# Fitting a nanobody to a GreA/GreB family factor

How can a binder cover exposed hydrophobic side chains when charged groups, which are costly to pull out of water, lie right beside them? That is the problem posed by this site on a GreA/GreB family transcription elongation factor from Prosthecobacter.

Target sequence: MSKIHYYDRIRLRPLHTTESSEEDDLCIQIVYPQEADAVAGRISSEAPVGQAALHRKEGETITFNAQGQRMRMRIISIEKHGVTA

Starting nanobody: QVQLQESGGGLVQAGGSLRLSCAASERPIVFYPIGWFRQGPGKEREFAAAIFWLVDKIYYADSVKGRFTISRDNDKNTVYLQMNSLKPDDTAVYYCAAQRRFQEGSSNIEEAFLYWGQGTQVTVSS

The predicted pose of the binder on its target:
């Protein structure tokens, strides 16, 4: 299993006490800070979610704080840069 | 799936203020980027403001910068749009919307948002 690197696209599933649903999944691409564009889902490696996800593997749970809220998410899938059909 | 309901619209004189609310249900709003969009008479729907809390970013359209402020209250599962120094050109139906997934290659901010409220009317008289 490869680790998340820059420009990989990742699918994250929020974890909470009620049923999880793929409808809640977040899809982002980890990029360098100067390339960030949150509208397009291009997320800085320095943002909390980017820091937590970088170098992690599929199936791992990440935890981070964003605006005073503790977040837990599972890495559902990683799409490696340059391998998408 | 997240459901959104706007409130707080109404009639106000130019120079006045209004605060719009976007109450979310079924899902915690903290998981979603939230945007406000508006559609004026005879115009296409346009972006006004958005909050992307996972990356601590707030965006405003140039036409509302300095006058509108987006904020949230997680305990009430609600996002707000504070609108100050209102002008007749701000007359529109205001929609809140939630993003679940970004759309690859899309630079159109409206296409990034999938879940929409029904809208609330804001009318600014001269």

All structures and binding effects here are computed, so experiments might tell a different story. Each mutant is compared with the template, meaning the best design so far. Numbering is sequential along each chain, not by an antibody scheme, and residues belong to the nanobody unless marked as the target's.

## Around the target's charged side chains

What does E104I do in CDR3?

Prediction: It is expected to help, and the mutant becomes the template. Glutamate forms a salt bridge with target R9, whereas isoleucine lies against target R9, C27, I28 and Q29. Broader packing across these strand residues probably outweighs the lost charge pair.

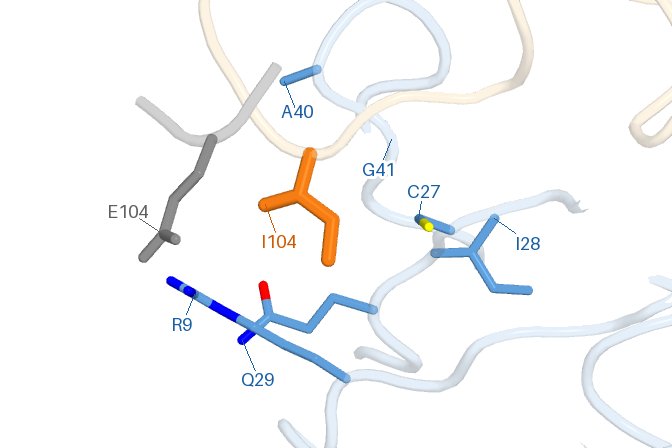
E104I, with the old side chain gray, the new one orange, and target residues including R9, C27, I28 and Q29 blue. Dashes in these pictures mark polar contacts in a single prediction; only those that persist from model to model count as bonds in the text.

How does Y32K fare in CDR1?

Prediction: This substitution is expected to help and is carried forward. A hydrogen bond to target D24 becomes a salt bridge, which plausibly suits this acidic stretch. I104 also gains a backbone hydrogen bond with target C27.

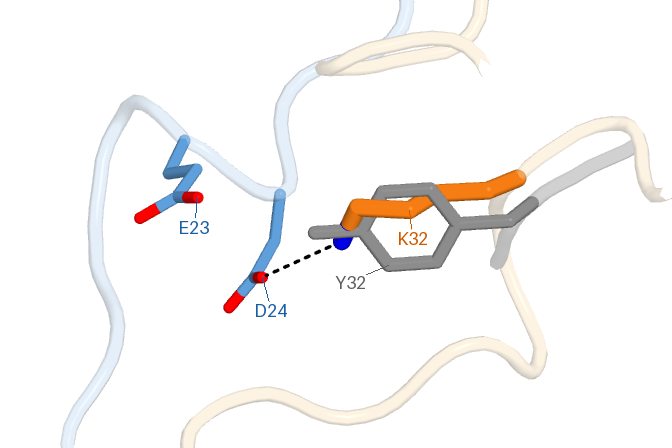
Y32K beside target E23 and D24.

## Across CDR3 and CDR2

What follows from Q99L in CDR3?

Prediction: It is expected to hurt badly. Glutamine has no stable contact with the target, yet the mutant cannot be placed reliably on it. The contacts do not explain why.

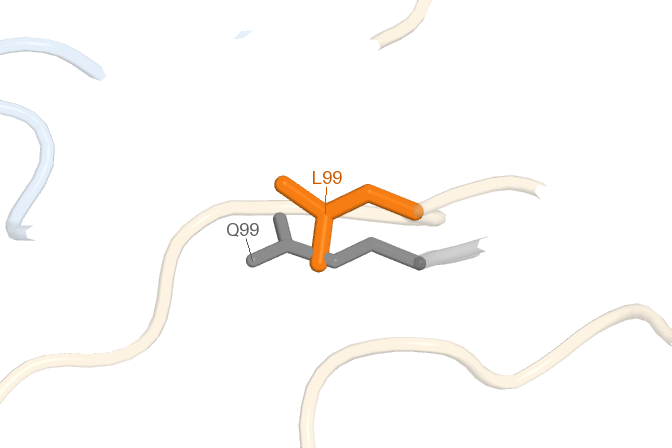
Q99L, with no target residue near enough to draw.

What about G105P in the same loop?

Prediction: Proline is expected to hurt greatly. Glycine's backbone hydrogen bond with target A40 disappears, as does the one between I104 and target C27. Proline lacks an amide hydrogen and restricts the backbone, either of which could disrupt this pairing.

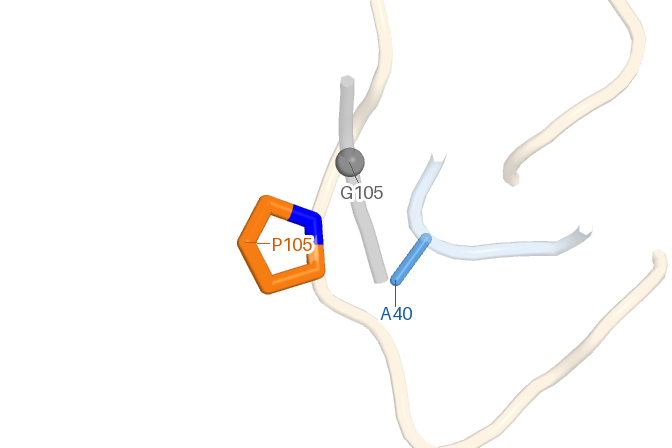
G105P near target A40.

How does CDR2 respond to L54F?

Prediction: The change is expected to hurt. Leucine touches target L26 and F64, while phenylalanine keeps only the first. The larger, flat ring may fit this hydrophobic patch less well.

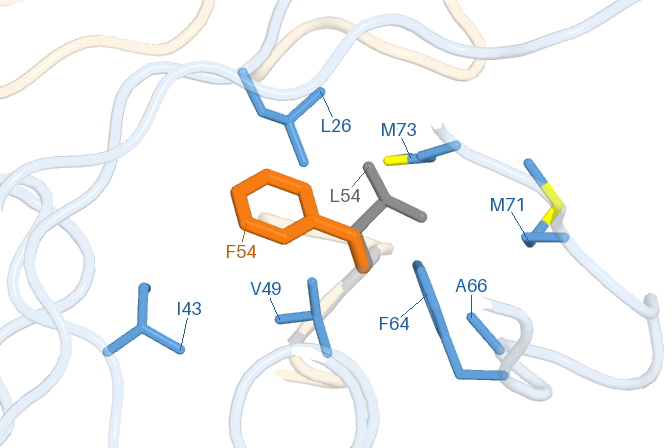
L54F among target residues including L26, F64 and M71.

What happens with G105N in CDR3?

Prediction: Like proline, asparagine is expected to hurt severely. It only grazes target V39 and A40, without glycine's backbone bond, and S107 loses its hydrogen bond to target D37. Together, the two mutants suggest that this loop shape depends on glycine's flexibility or small size.

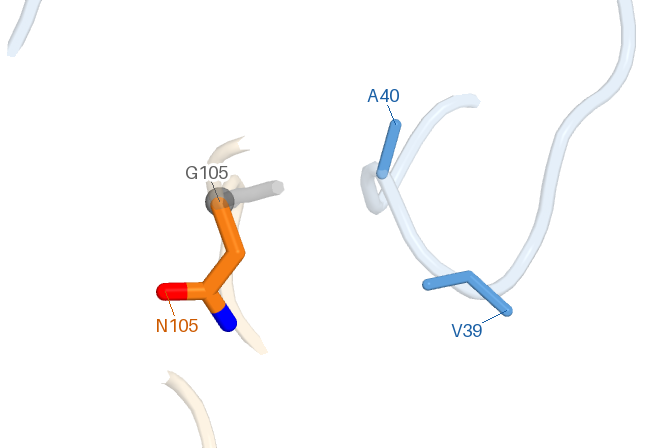
G105N beside target V39 and A40.

What is the effect of W53L in CDR2?

Prediction: It is expected to hurt. Both side chains rest on target Q67, though elsewhere R27 loses contact with target E23 and K57 with target A38. The broad indole may simply cover more surface than leucine.

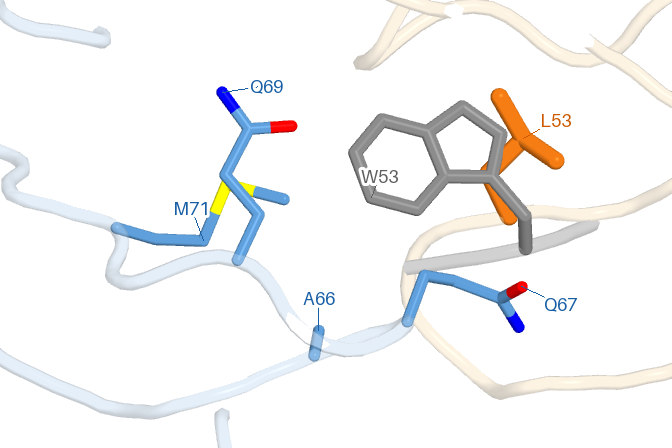
W53L with target A66, Q67, Q69 and M71.

And I109F in CDR3?

Prediction: The ring is expected to hurt. It meets target V39 as isoleucine does, but the backbone bond between G105 and target A40 is lost. Extra bulk may push the loop out of position.

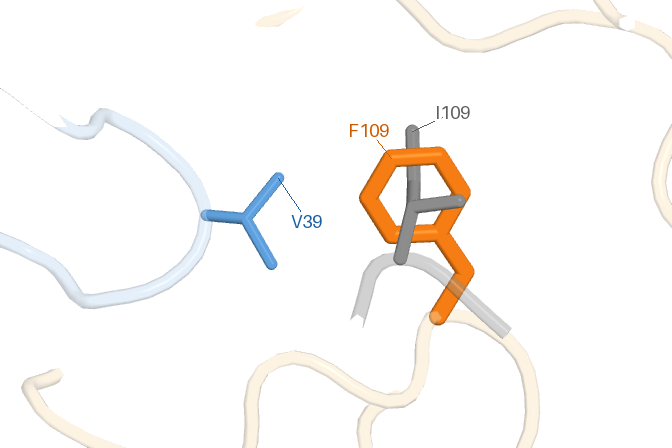
I109F next to target V39.

How does nearby S107T compare?

Prediction: Threonine is expected to hurt. Serine hydrogen-bonds to target D37, while threonine merely brushes target V39, with which I109 loses contact. The added methyl group may keep the hydroxyl from lining up.

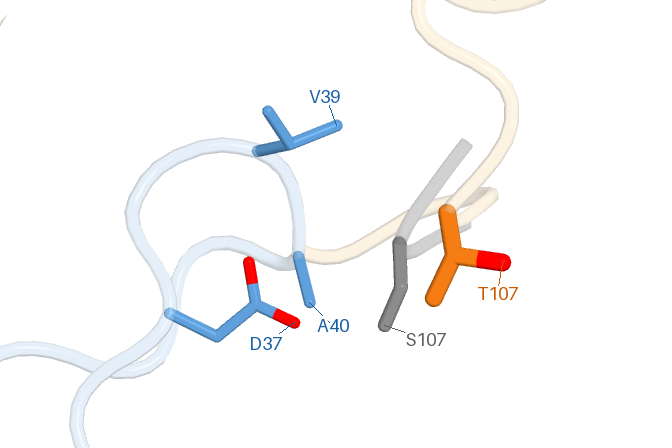
S107T with target D37, V39 and A40.

## Along CDR1 and CDR3

What does P28E do in CDR1?

Prediction: It is expected to hurt a great deal. Proline lightly touches target H16 and D24, and the mutant has no dependable bound arrangement. Losing proline's rigidity may unsettle the loop, and the target's nearby acids could add repulsion.

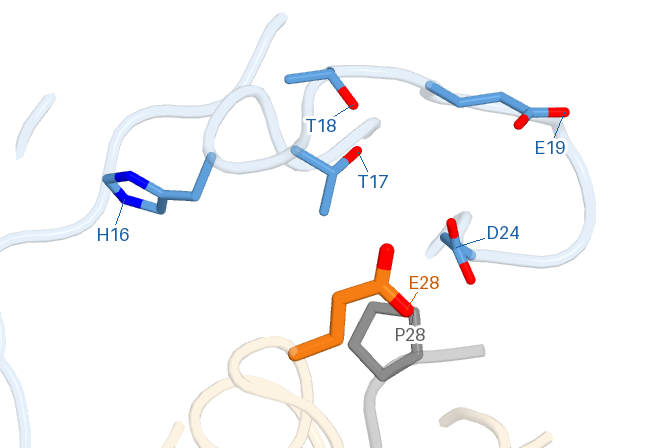
P28E near target residues including H16, E19 and D24.

What comes of S106N in CDR3?

Prediction: Asparagine is expected to help and joins the template. Both residues only skim target V39 and A40, so any benefit is probably indirect. Q99 and R100 gain hydrogen bonds to the target's backbone at E23 and C27 respectively, and R101 no longer sits close to the like charge of target R11.

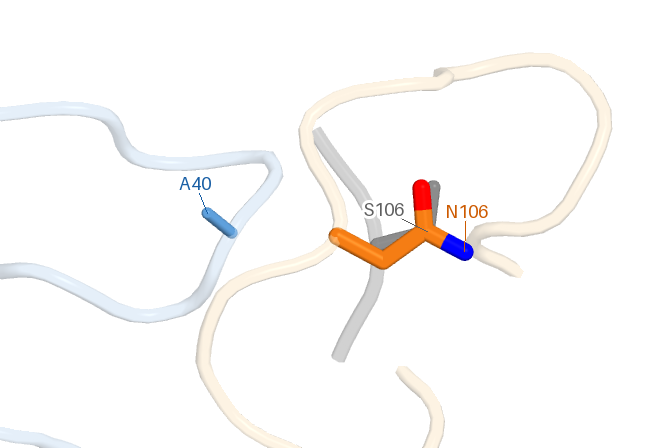
S106N beside target A40.

How does K32Y, restoring the original CDR1 residue, perform now?

Prediction: The reversal is expected to hurt sharply. Lysine's salt bridge with target D24 gives way to faint contact with target E23 and D24, and the new hydrogen bonds from Q99 and R100 vanish. This again suggests that positive charge suits the location.

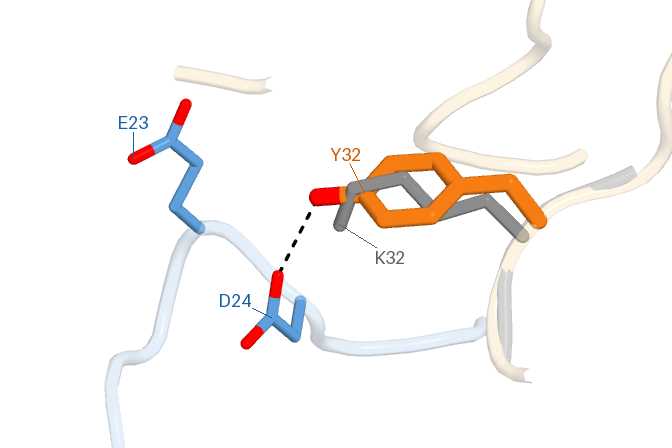
K32Y beside target E23 and D24.

What about P28I in the same loop?

Prediction: Isoleucine is expected to hurt badly. Proline's light contact with target D24 goes, along with the salt bridges that R27 and K32 make to that residue. Since acidic and hydrophobic replacements both fare poorly, proline's hold on loop shape is the likelier explanation.

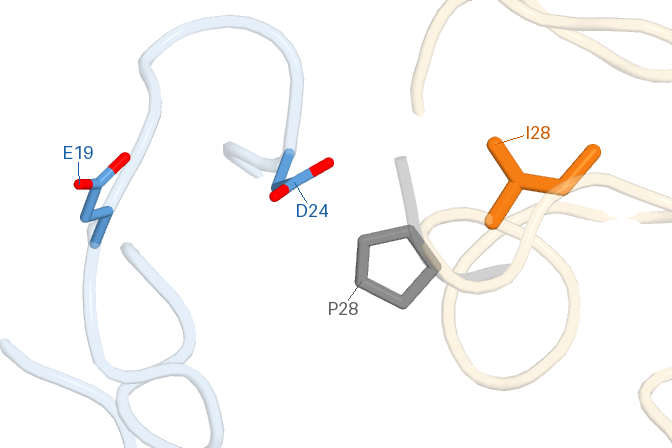
P28I near target E19 and D24.

How does CDR3 respond to F102L?

Prediction: This substitution is expected to help and is kept. Phenylalanine leans on target C27, whereas leucine sits against target L26 and I28 and forms a backbone hydrogen bond with target C27. The smaller side chain may let the loop settle closer to the strand. The gain comes even though K32 loses its salt bridge to target D24.

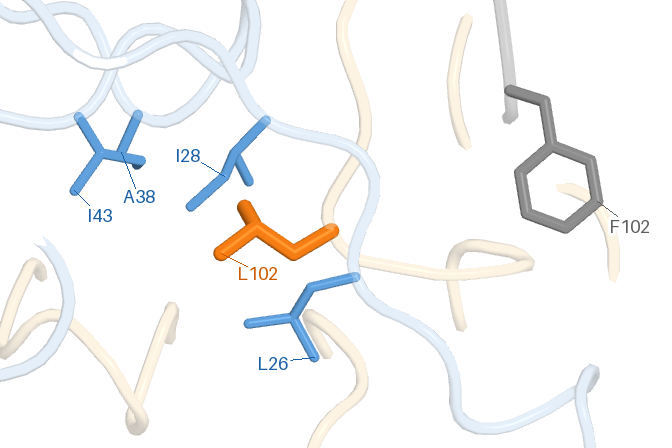
F102L, with the old binder laid onto the new pose, among target L26, I28, A38 and I43.

What is the effect of V30S in CDR1?

Prediction: It is expected to hurt greatly. Valine's marginal contact with target M71 disappears, and R27 and P28 lose their packing against target E23 and D24 respectively. Valine may support the loop more than its own contact suggests.

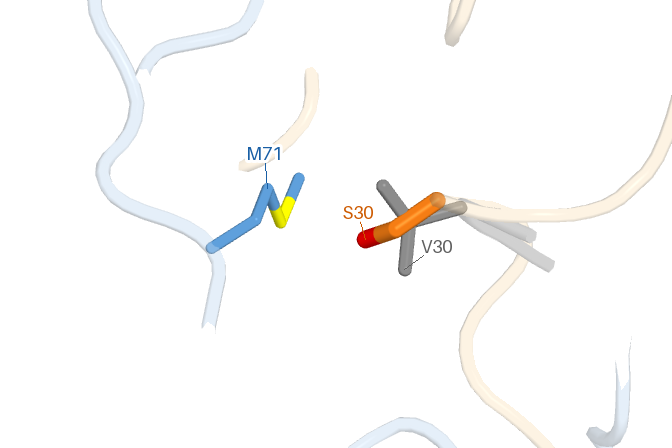
V30S near target M71.

What happens with I109W in CDR3?

Prediction: Tryptophan is expected to hurt severely. Contact with target V39 persists, but F31 loses target H16 and L26. As with phenylalanine here, a bulky ring seems to disturb the fit elsewhere.

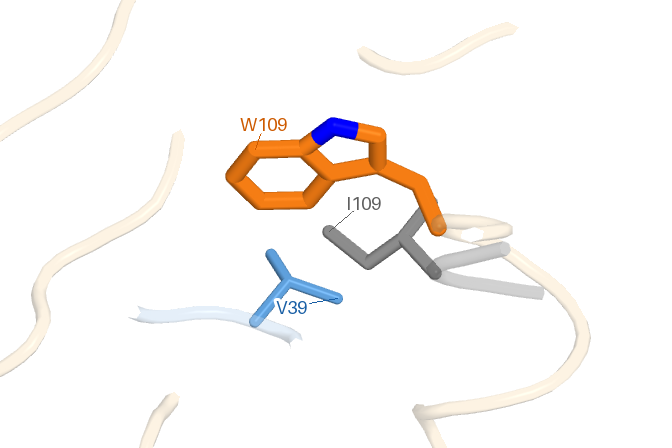
I109W next to target V39.

And A112Q, further along CDR3?

Prediction: It is expected to make little difference, and the template stays as it is. Alanine has no lasting target contact and glutamine scarcely reaches target V39, consistent with a peripheral position.

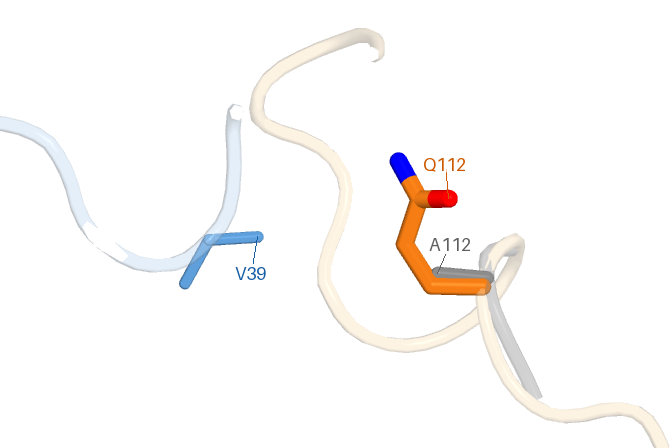
A112Q near target V39.

## The whole interface

The best design carries Y32K/F102L/E104I/S106N. It is predicted to bind far better than the starting nanobody, and its interface is modelled with confidence.

Final sequence: QVQLQESGGGLVQAGGSLRLSCAASERPIVFKPIGWFRQGPGKEREFAAAIFWLVDKIYYADSVKGRFTISRDNDKNTVYLQMNSLKPDDTAVYYCAAQRRLQIGNSNIEEAFLYWGQGTQVTVSS

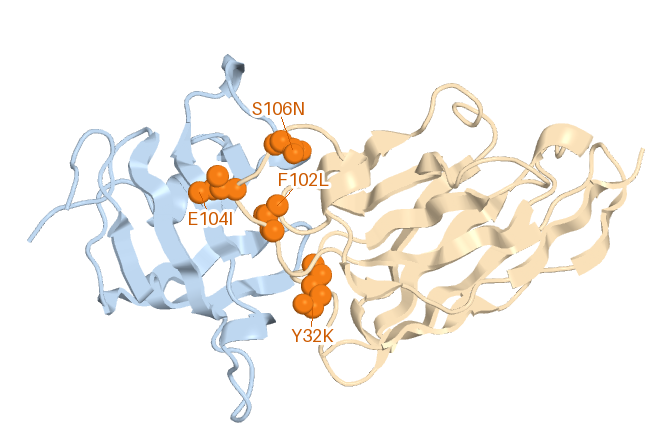
The final complex, with the target pale blue, the binder pale orange and the side chains that differ from the start as orange spheres.

What does this target want from a binder?

The predictions favor aliphatic side chains in CDR3, with L102 and I104 along the target's L26–Q29 strand and I109 on target V39. They also favor G105, whose backbone pairs with target A40, and S107, which hydrogen-bonds to target D37. N106 seems to contribute indirectly.

In the modelled complex, F31, W53 and L54 cover the hydrophobic surface around target M71, with tryptophan preferred over leucine at 53 and leucine over phenylalanine at 54. Positive charge appears to suit the area around target D24. R27 forms a salt bridge there, and lysine is favored over tyrosine at 32, although its own bridge is absent from the final model.

The predictions argue against aromatic bulk at 109 and against replacing G105 or P28. They also disfavor V30S and Q99L, a reminder that residues with little direct contact may still be costly to change.